# Recognition of adenine phosphoribosyltransferase by a minibinder

Target, bacterial adenine phosphoribosyltransferase: MKKLEEYVRSIPDFPEEGIIFRDVTSVLQDADGLHLAIDTMQDLVKDLDVDVIAGPESRGFIFGTPIAYNMHKPFVLIRKKGKLPCETVSIDYALEYGTATIEMHKDSIKPGQRVLIVDDLIATGGTTKAMIDLVESLGGKVVGIVVLMELAGLEGRKKIEGYRLDSAIVYPGN

Starting binder: GSGKYSKEEEEKMADFLLSLIREYAKRKGVFVENFKFGVTPEALSQVFTIAYYLYDLTFEELKEIAKKYKKYVKENFEN

Predicted complex (target, then binder):
């Protein structure tokens, strides 16, 4: 029985000698790997009461949609500014040279709804924090975040302290 | 740190690498936040991984960045 990590291809010496690039998309190309990834992530959060599942473009859609389908919950898209039709709400998260803005439909989440955020990875936690803020701006309650991969050396958990994060694979960075 | 370079040297290396990543991401309209990281192979592996997945850099761009970074380190910290 293969572990989930065995489906994630590591490319040695890329982009330079001594570096190991983690190719998360390789899990998608193996039917057993894809099935195991979705099942693992869903199992990590099976104890949560969830009304709505949300995920960011583009790879968060890949993992969030099957989980929402299996749990029989709506899936809400989080996209870059200007990509969604109709009325949206937005959050800016940026510093020096401009802003990165994410948005979701204004009518996607009702106040008090319990929201699970699904993504492919967490690193510094910046994008994750922005998604939390966006959901909360609509009155949603973020009950958990589940990701396929955590790059723990970048300490994203600290950025989202106070929120539940479950990670199917954890890579230490030290 | 790595033990091979001083803490100040490692910070300069990390700052340079981050500036390269930002320069390439800016060409694509992608924001790169400030964050700290080490320059060990394991830490750099995570940084290059997020440059691809979060900042939309291509494999070719990562190779270019790595080449420039290696040259910078060699020219400024190795003799």
């Amino acid at each position: 029985m293969k572990k989930l990590e065995e489906y994630v291809r590591s490319i040695p010496d890329f982009p330079e000698e001594g570096i190991i690039f983690r190719d998360v998309t390789s899990v998608l190309q193996d039917a057993d790997g894809l099935h195991l990834a979705i099942d693992t992530m869903q199992d990590l959060v099976k104890d949560l009461d969830v009304d709505v599942i949300a995920g960011p473009e583009s790879r968060g859609f890949i993992f969030g949609t099957p989980i929402a389908y299996n749990m029989h919950k709506p899936f809400v898209l989080i996209r870059k500014k200007g990509k969604l039709p109709c009325e949206t709400v937005s959050i800016d998260y940026a510093l020096e040279y401009g802003t990165a803005t994410i948005e979701m439909h204004k009518d996607s989440i009702k106040p008090g709804q319990r929201v699970l955020i699904v993504d492919d990875l967490i690193a510094t936690g910046g994008t994750t924090k922005a998604m939390i803020d966006l959901v909360e701006s609509l009155g949603g309650k973020v009950v958990g975040i589940v990701v396929l991969m955590e790059l723990a050396g970048l300490e994203g958990r600290k950025k989202i302290e106070g929120y539940r994060l479950d990670s199917a694979i954890v890579y230490p960075g030290n | 740190g790595s033990g091979k370079y001083s803490k100040e040297e490692e910070e300069k290396m990390a700052d340079f690498l981050l500036s390269l990543i930002r320069e390439y991401a800016k060409r694509k309209g992608v924001f790169v936040e400030n964050f700290k990281f080490g320059v060990t192979p394991e830490a750099l592996s995570q940084v290059f991984t997020i440059a691809y997945y979060l900042y939309d850099l291509t494999f070719e761009e990562l190779k270019e960045i790595a080449k420039k970074y290696k040259k910078y380190v060699k020219e400024n910290f190795e003799n």

All structures and effects described here came from computer models, and none was checked in the laboratory.

## Helix 3 and the loop before helix 2

Relative to the starting design, the first incumbent, F59V in binder helix 3 did not appreciably alter the predicted association. Phenylalanine had rested against target F14 and F21, whereas the smaller valine reached only F14. The F21 contact seemed dispensable, but the change was not kept.

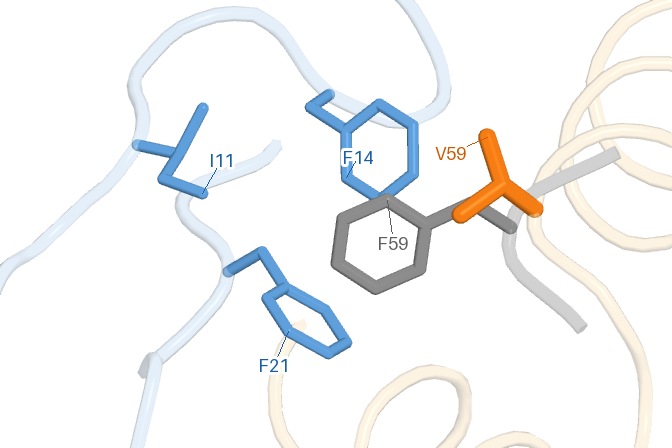
F59V near target I11, F14 and F21, with the old side chain gray, the new one orange and target residues blue. In every panel, a dashed line is a polar contact in that particular model; the text follows the consensus of the predictions, so the two can differ.

The next step, E33L with A43K, was expected to leave the complex essentially unchanged. In the binder's loop, L33 exchanged a hydrogen bond to target T124 for packing against target L95 and G126. In helix 2, K43 still touched target G173, though the backbone hydrogen bond was gone. Gains and losses may have cancelled, and neither change was retained.

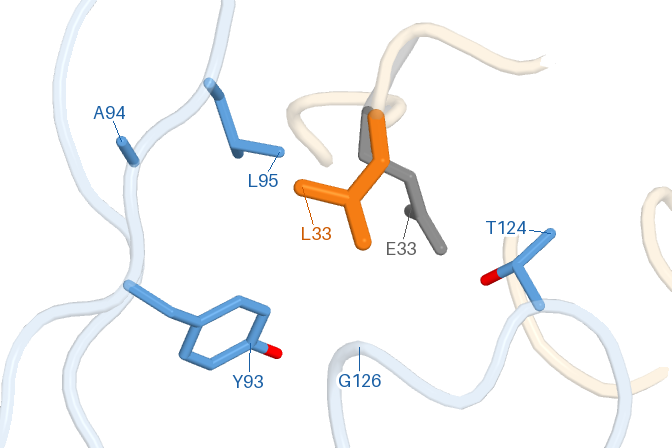
E33L near target L95, T124 and G126.

## Helix 2 and its supporting helices

As far as predicted binding went, T49E was beneficial. Threonine had simply packed against target L151. Glutamate lay along target F21 and R22, forming a salt bridge with the arginine and a hydrogen bond to its backbone. Binder Y53 also shifted a hydrogen bond from target D23 to that backbone. A long acidic side chain probably suited this strand by complementing both its charge and its main chain. This design became the incumbent.

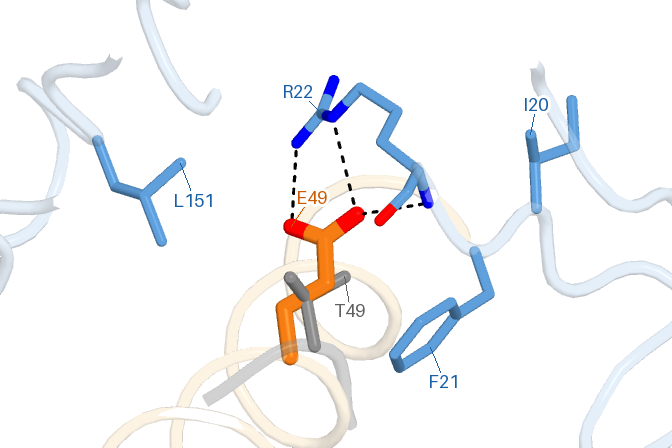
T49E beside target F21, R22 and L151.

Relative to the new incumbent, Q46P with F48Y did not noticeably alter the modelled association. Proline preserved glutamine's contact with target L151. Tyrosine kept the contact with target P15, extended to E16 and I19, and hydrogen-bonded to E16. Proline's awkwardness in a helix may have offset these additions, but the changes were not separated, and both were dropped.

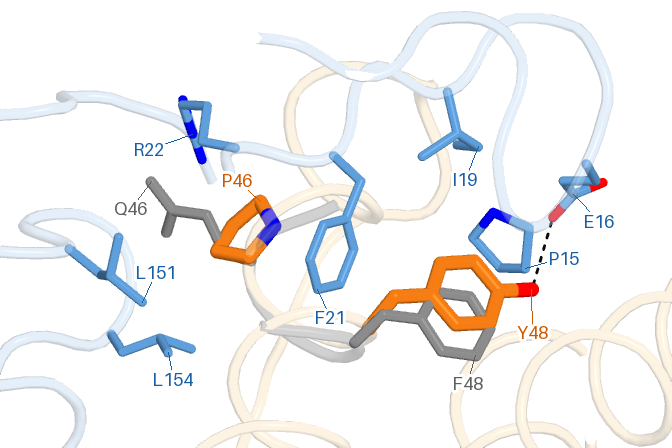
Q46P and F48Y among target P15, E16, I19 and L151.

Q46N alone was also expected to leave the complex much as it was. The shorter amide stayed against target L151 and added hydrogen bonds to target R22 and the backbone of G173. Such bonds may only have replaced bonds to water. The incumbent stood.

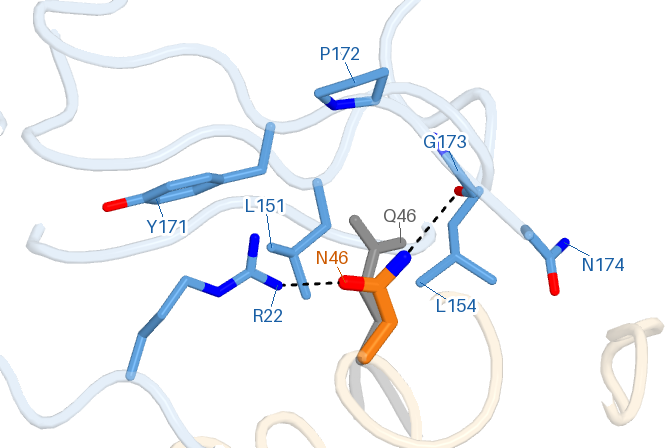
Q46N near target R22, L151 and G173.

For predicted binding, M13Q in helix 1 was neutral. Neither methionine nor glutamine made lasting contact with the target, which probably explained the indifference. Methionine stayed.

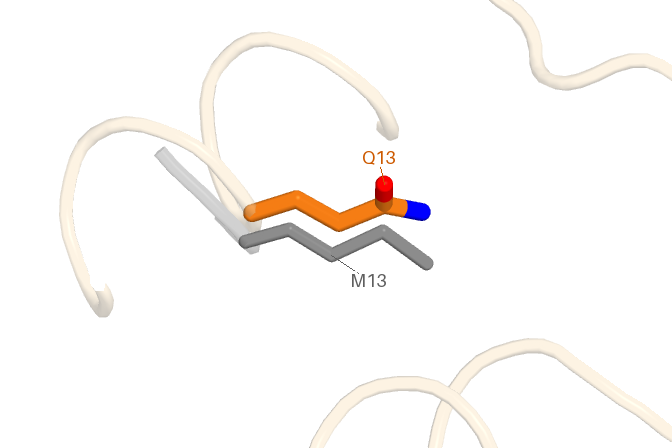
M13Q, with no target residue near enough to be drawn.

Compared with the incumbent, L44I with L62Q greatly weakened the predicted association. Binder L44 had lain against target I19, and L62, in helix 3, against target F14 and P15. The variant could not be placed reliably on the target, so its contacts were unknown. A polar amide on a greasy patch, or a β-branched residue in helix 2, could have been responsible. Both changes were discarded.

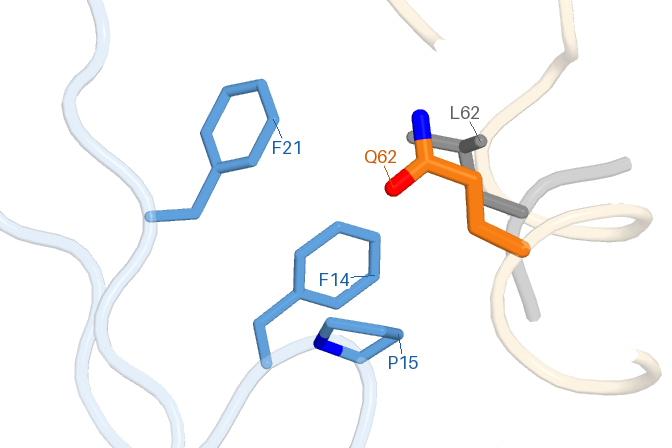
L62Q near target F14, P15 and F21.

L44F was expected to weaken the complex and was likewise set aside. Phenylalanine touched target I19 just as leucine had, so the contacts did not explain the decline. The rigid ring may have fitted the space less comfortably.

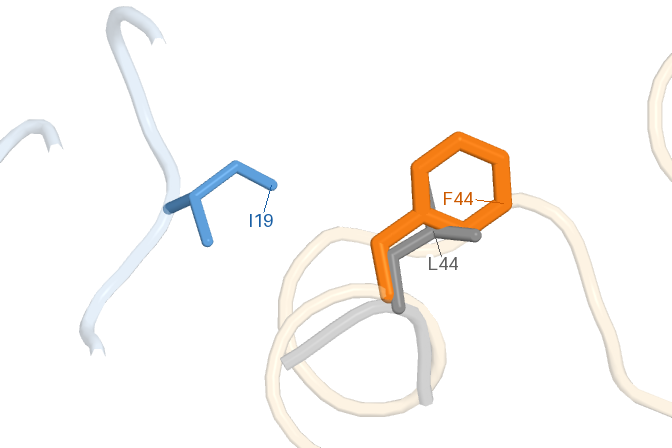
L44F beside target I19.

In terms of modelled binding, G29V with F48L was severely detrimental, and no dependable arrangement of the complex emerged. Binder G29, in a loop, had made no persistent target contact, while F48 had covered target P15. Valine might have disturbed a turn that needed glycine, or leucine might have replaced the aromatic ring poorly. The step could not distinguish these possibilities, and the incumbent remained.

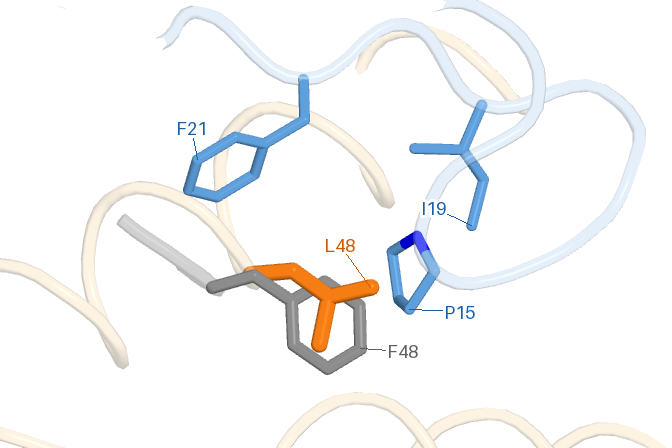
F48L near target P15, I19 and F21.

## The face of helix 2 and its approach loop

Relative to the incumbent, I50F strengthened the predicted association. Isoleucine had touched target A123 and L154, and phenylalanine kept both while reaching T124. Nearby, binder E42 gained a salt bridge with target R22, and binder Q46 gained contacts with target L154 and the backbone of P172. The ring probably filled a recess that isoleucine had left partly empty. F50 joined E49 in the incumbent.

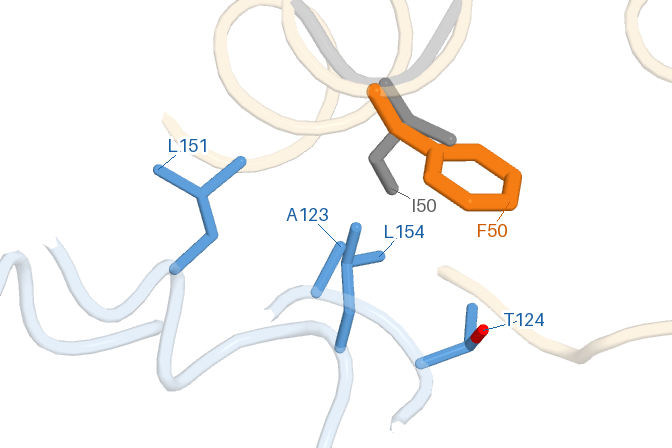
I50F against target A123, T124 and L154.

E49D was expected to weaken the complex. Aspartate retained the hydrogen bond to the backbone of target R22 but lost the salt bridge and the packing on target F21. The charge was the same, so the missing methylene group apparently left it short of its partner. Glutamate was kept.

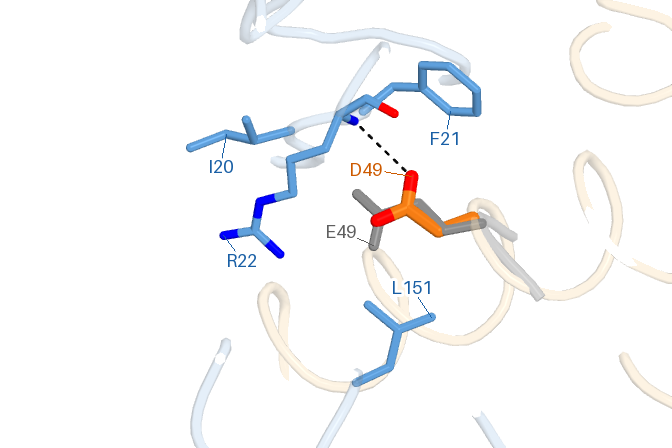
E49D beside target F21 and R22.

As far as computed binding went, Q46N with L54F was beneficial. N46 maintained packing on target L151 and L154, while its hydrogen bonds went to the target backbone at A152 and G153 instead of G153, Y171 and P172. F54 kept leucine's contact with target L121 and spread onto A123 and T127. The earlier neutrality of Q46N made the larger ring a plausible source of the gain, but the background had since changed and L54F was never tried alone. Both changes entered the incumbent.

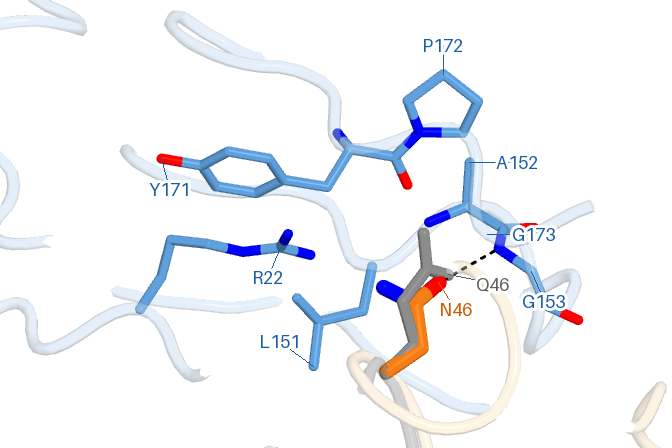
Q46N near target L151, A152 and G153.

Against that incumbent, E49V with Y53E weakened the modelled association. V49 preserved the packing on target F21, R22 and L151 but could form neither the salt bridge nor the hydrogen bond to R22. E53 gained a salt bridge with target R59, yet lost tyrosine's hydrogen bonds to the backbone of target R22 and V24 and brought its charge close to target D120. The new ion pair seemed insufficient to repay these combined costs, and the changes were dropped.

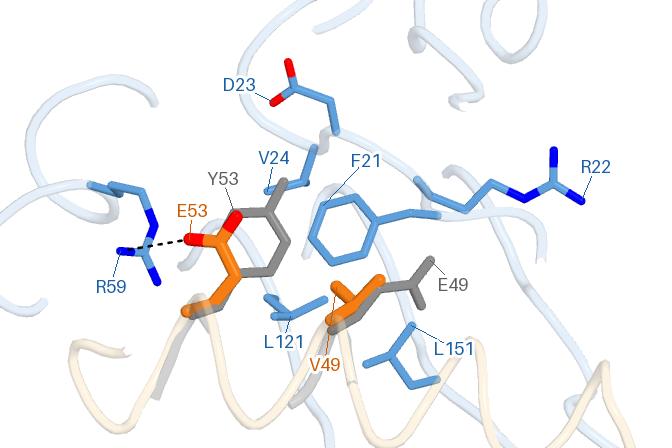
Y53E and E49V among target F21, R22, V24 and R59.

K36P, in the binder's loop, was expected to weaken the complex greatly. Lysine had only grazed target G153 and L154, whereas proline packed on target T124 and L154. However, binder F35 lost contact with target L154, and binder T40 lost its packing and hydrogen bond with target N174. Proline's restricted backbone probably reshaped the loop at its neighbours' expense. Lysine stayed.

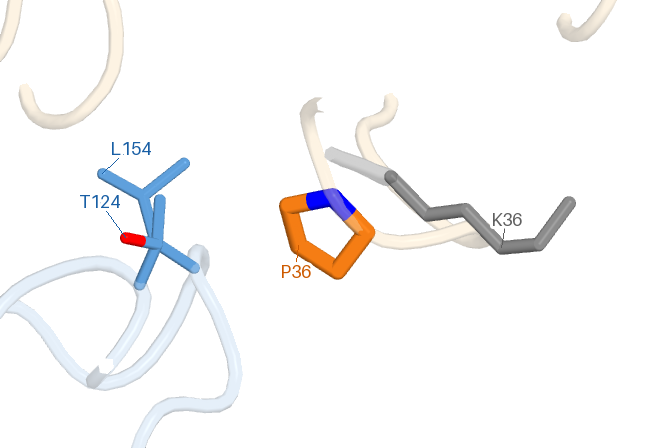
K36P near target T124 and L154, with the old binder laid onto the new pose.

For predicted binding, N46M was strongly detrimental. Methionine packed more widely, including against target Y171, P172 and G173, but gave up the hydrogen bonds to the backbone of target A152 and G153. Binder T40, E42 and E49 also lost contacts. Since proline had been tolerated earlier alongside F48Y, missing hydrogen bonds were probably not the whole cause; a long nonpolar chain may also have crowded a site lined with polar backbone. Asparagine was retained.

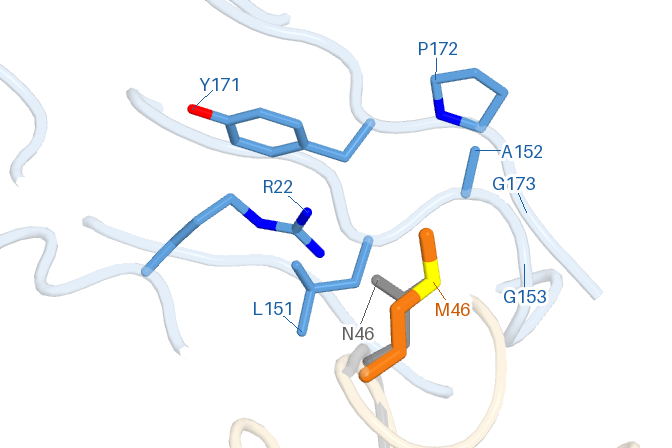
N46M among target L151, A152, G153, Y171, P172 and G173.

## The edge of helix 3

Relative to the incumbent, K70E did not appreciably alter the predicted association. It replaced a salt bridge to target E16 with a pairing of like charges. Water may have screened the charges at this edge of the interface. The change was not adopted.

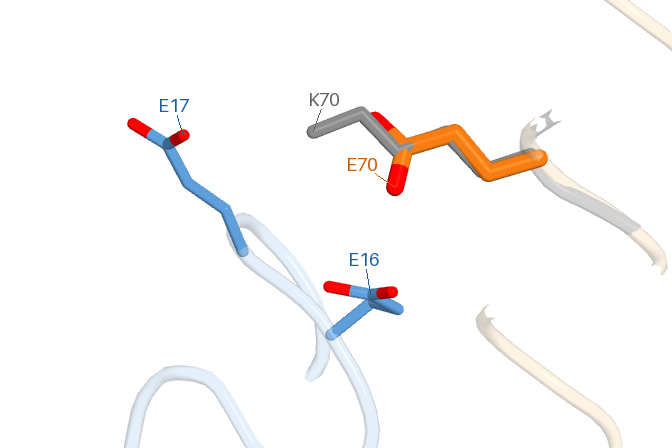
K70E near target E16 and E17.

## The complete interface

The best design carried Q46N, T49E, I50F and L54F, all in helix 2. It was predicted to bind far better than the starting design, through a confidently modelled interface.

Final binder: GSGKYSKEEEEKMADFLLSLIREYAKRKGVFVENFKFGVTPEALSNVFEFAYYFYDLTFEELKEIAKKYKKYVKENFEN

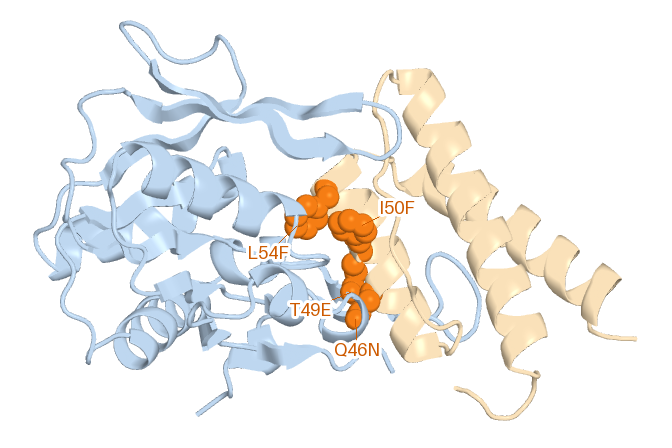
The whole final complex, with the target pale blue, the binder pale orange and side chains that differ from the start as orange spheres.

The predictions favored a binder centred on helix 2, with glutamate at 49, long enough to pair with target R22, and phenylalanine at 50 against target A123, T124 and L154. They also favored, as a pair, a small amide at 46 facing the target backbone and an aromatic ring at 54 over target L121, A123 and T127. Leucine was preferred to phenylalanine at 44. Binder Y53, F48, L62 and G29 appeared worth preserving, although their costly replacements all came with a second change.

The models argued against a shorter acid at 49, methionine at 46 and proline at 36, and were largely indifferent to the changes tried at 13, 59 and 70. Added contacts alone did not ensure better predicted binding; the favored side chains matched their sites in reach, shape and polarity.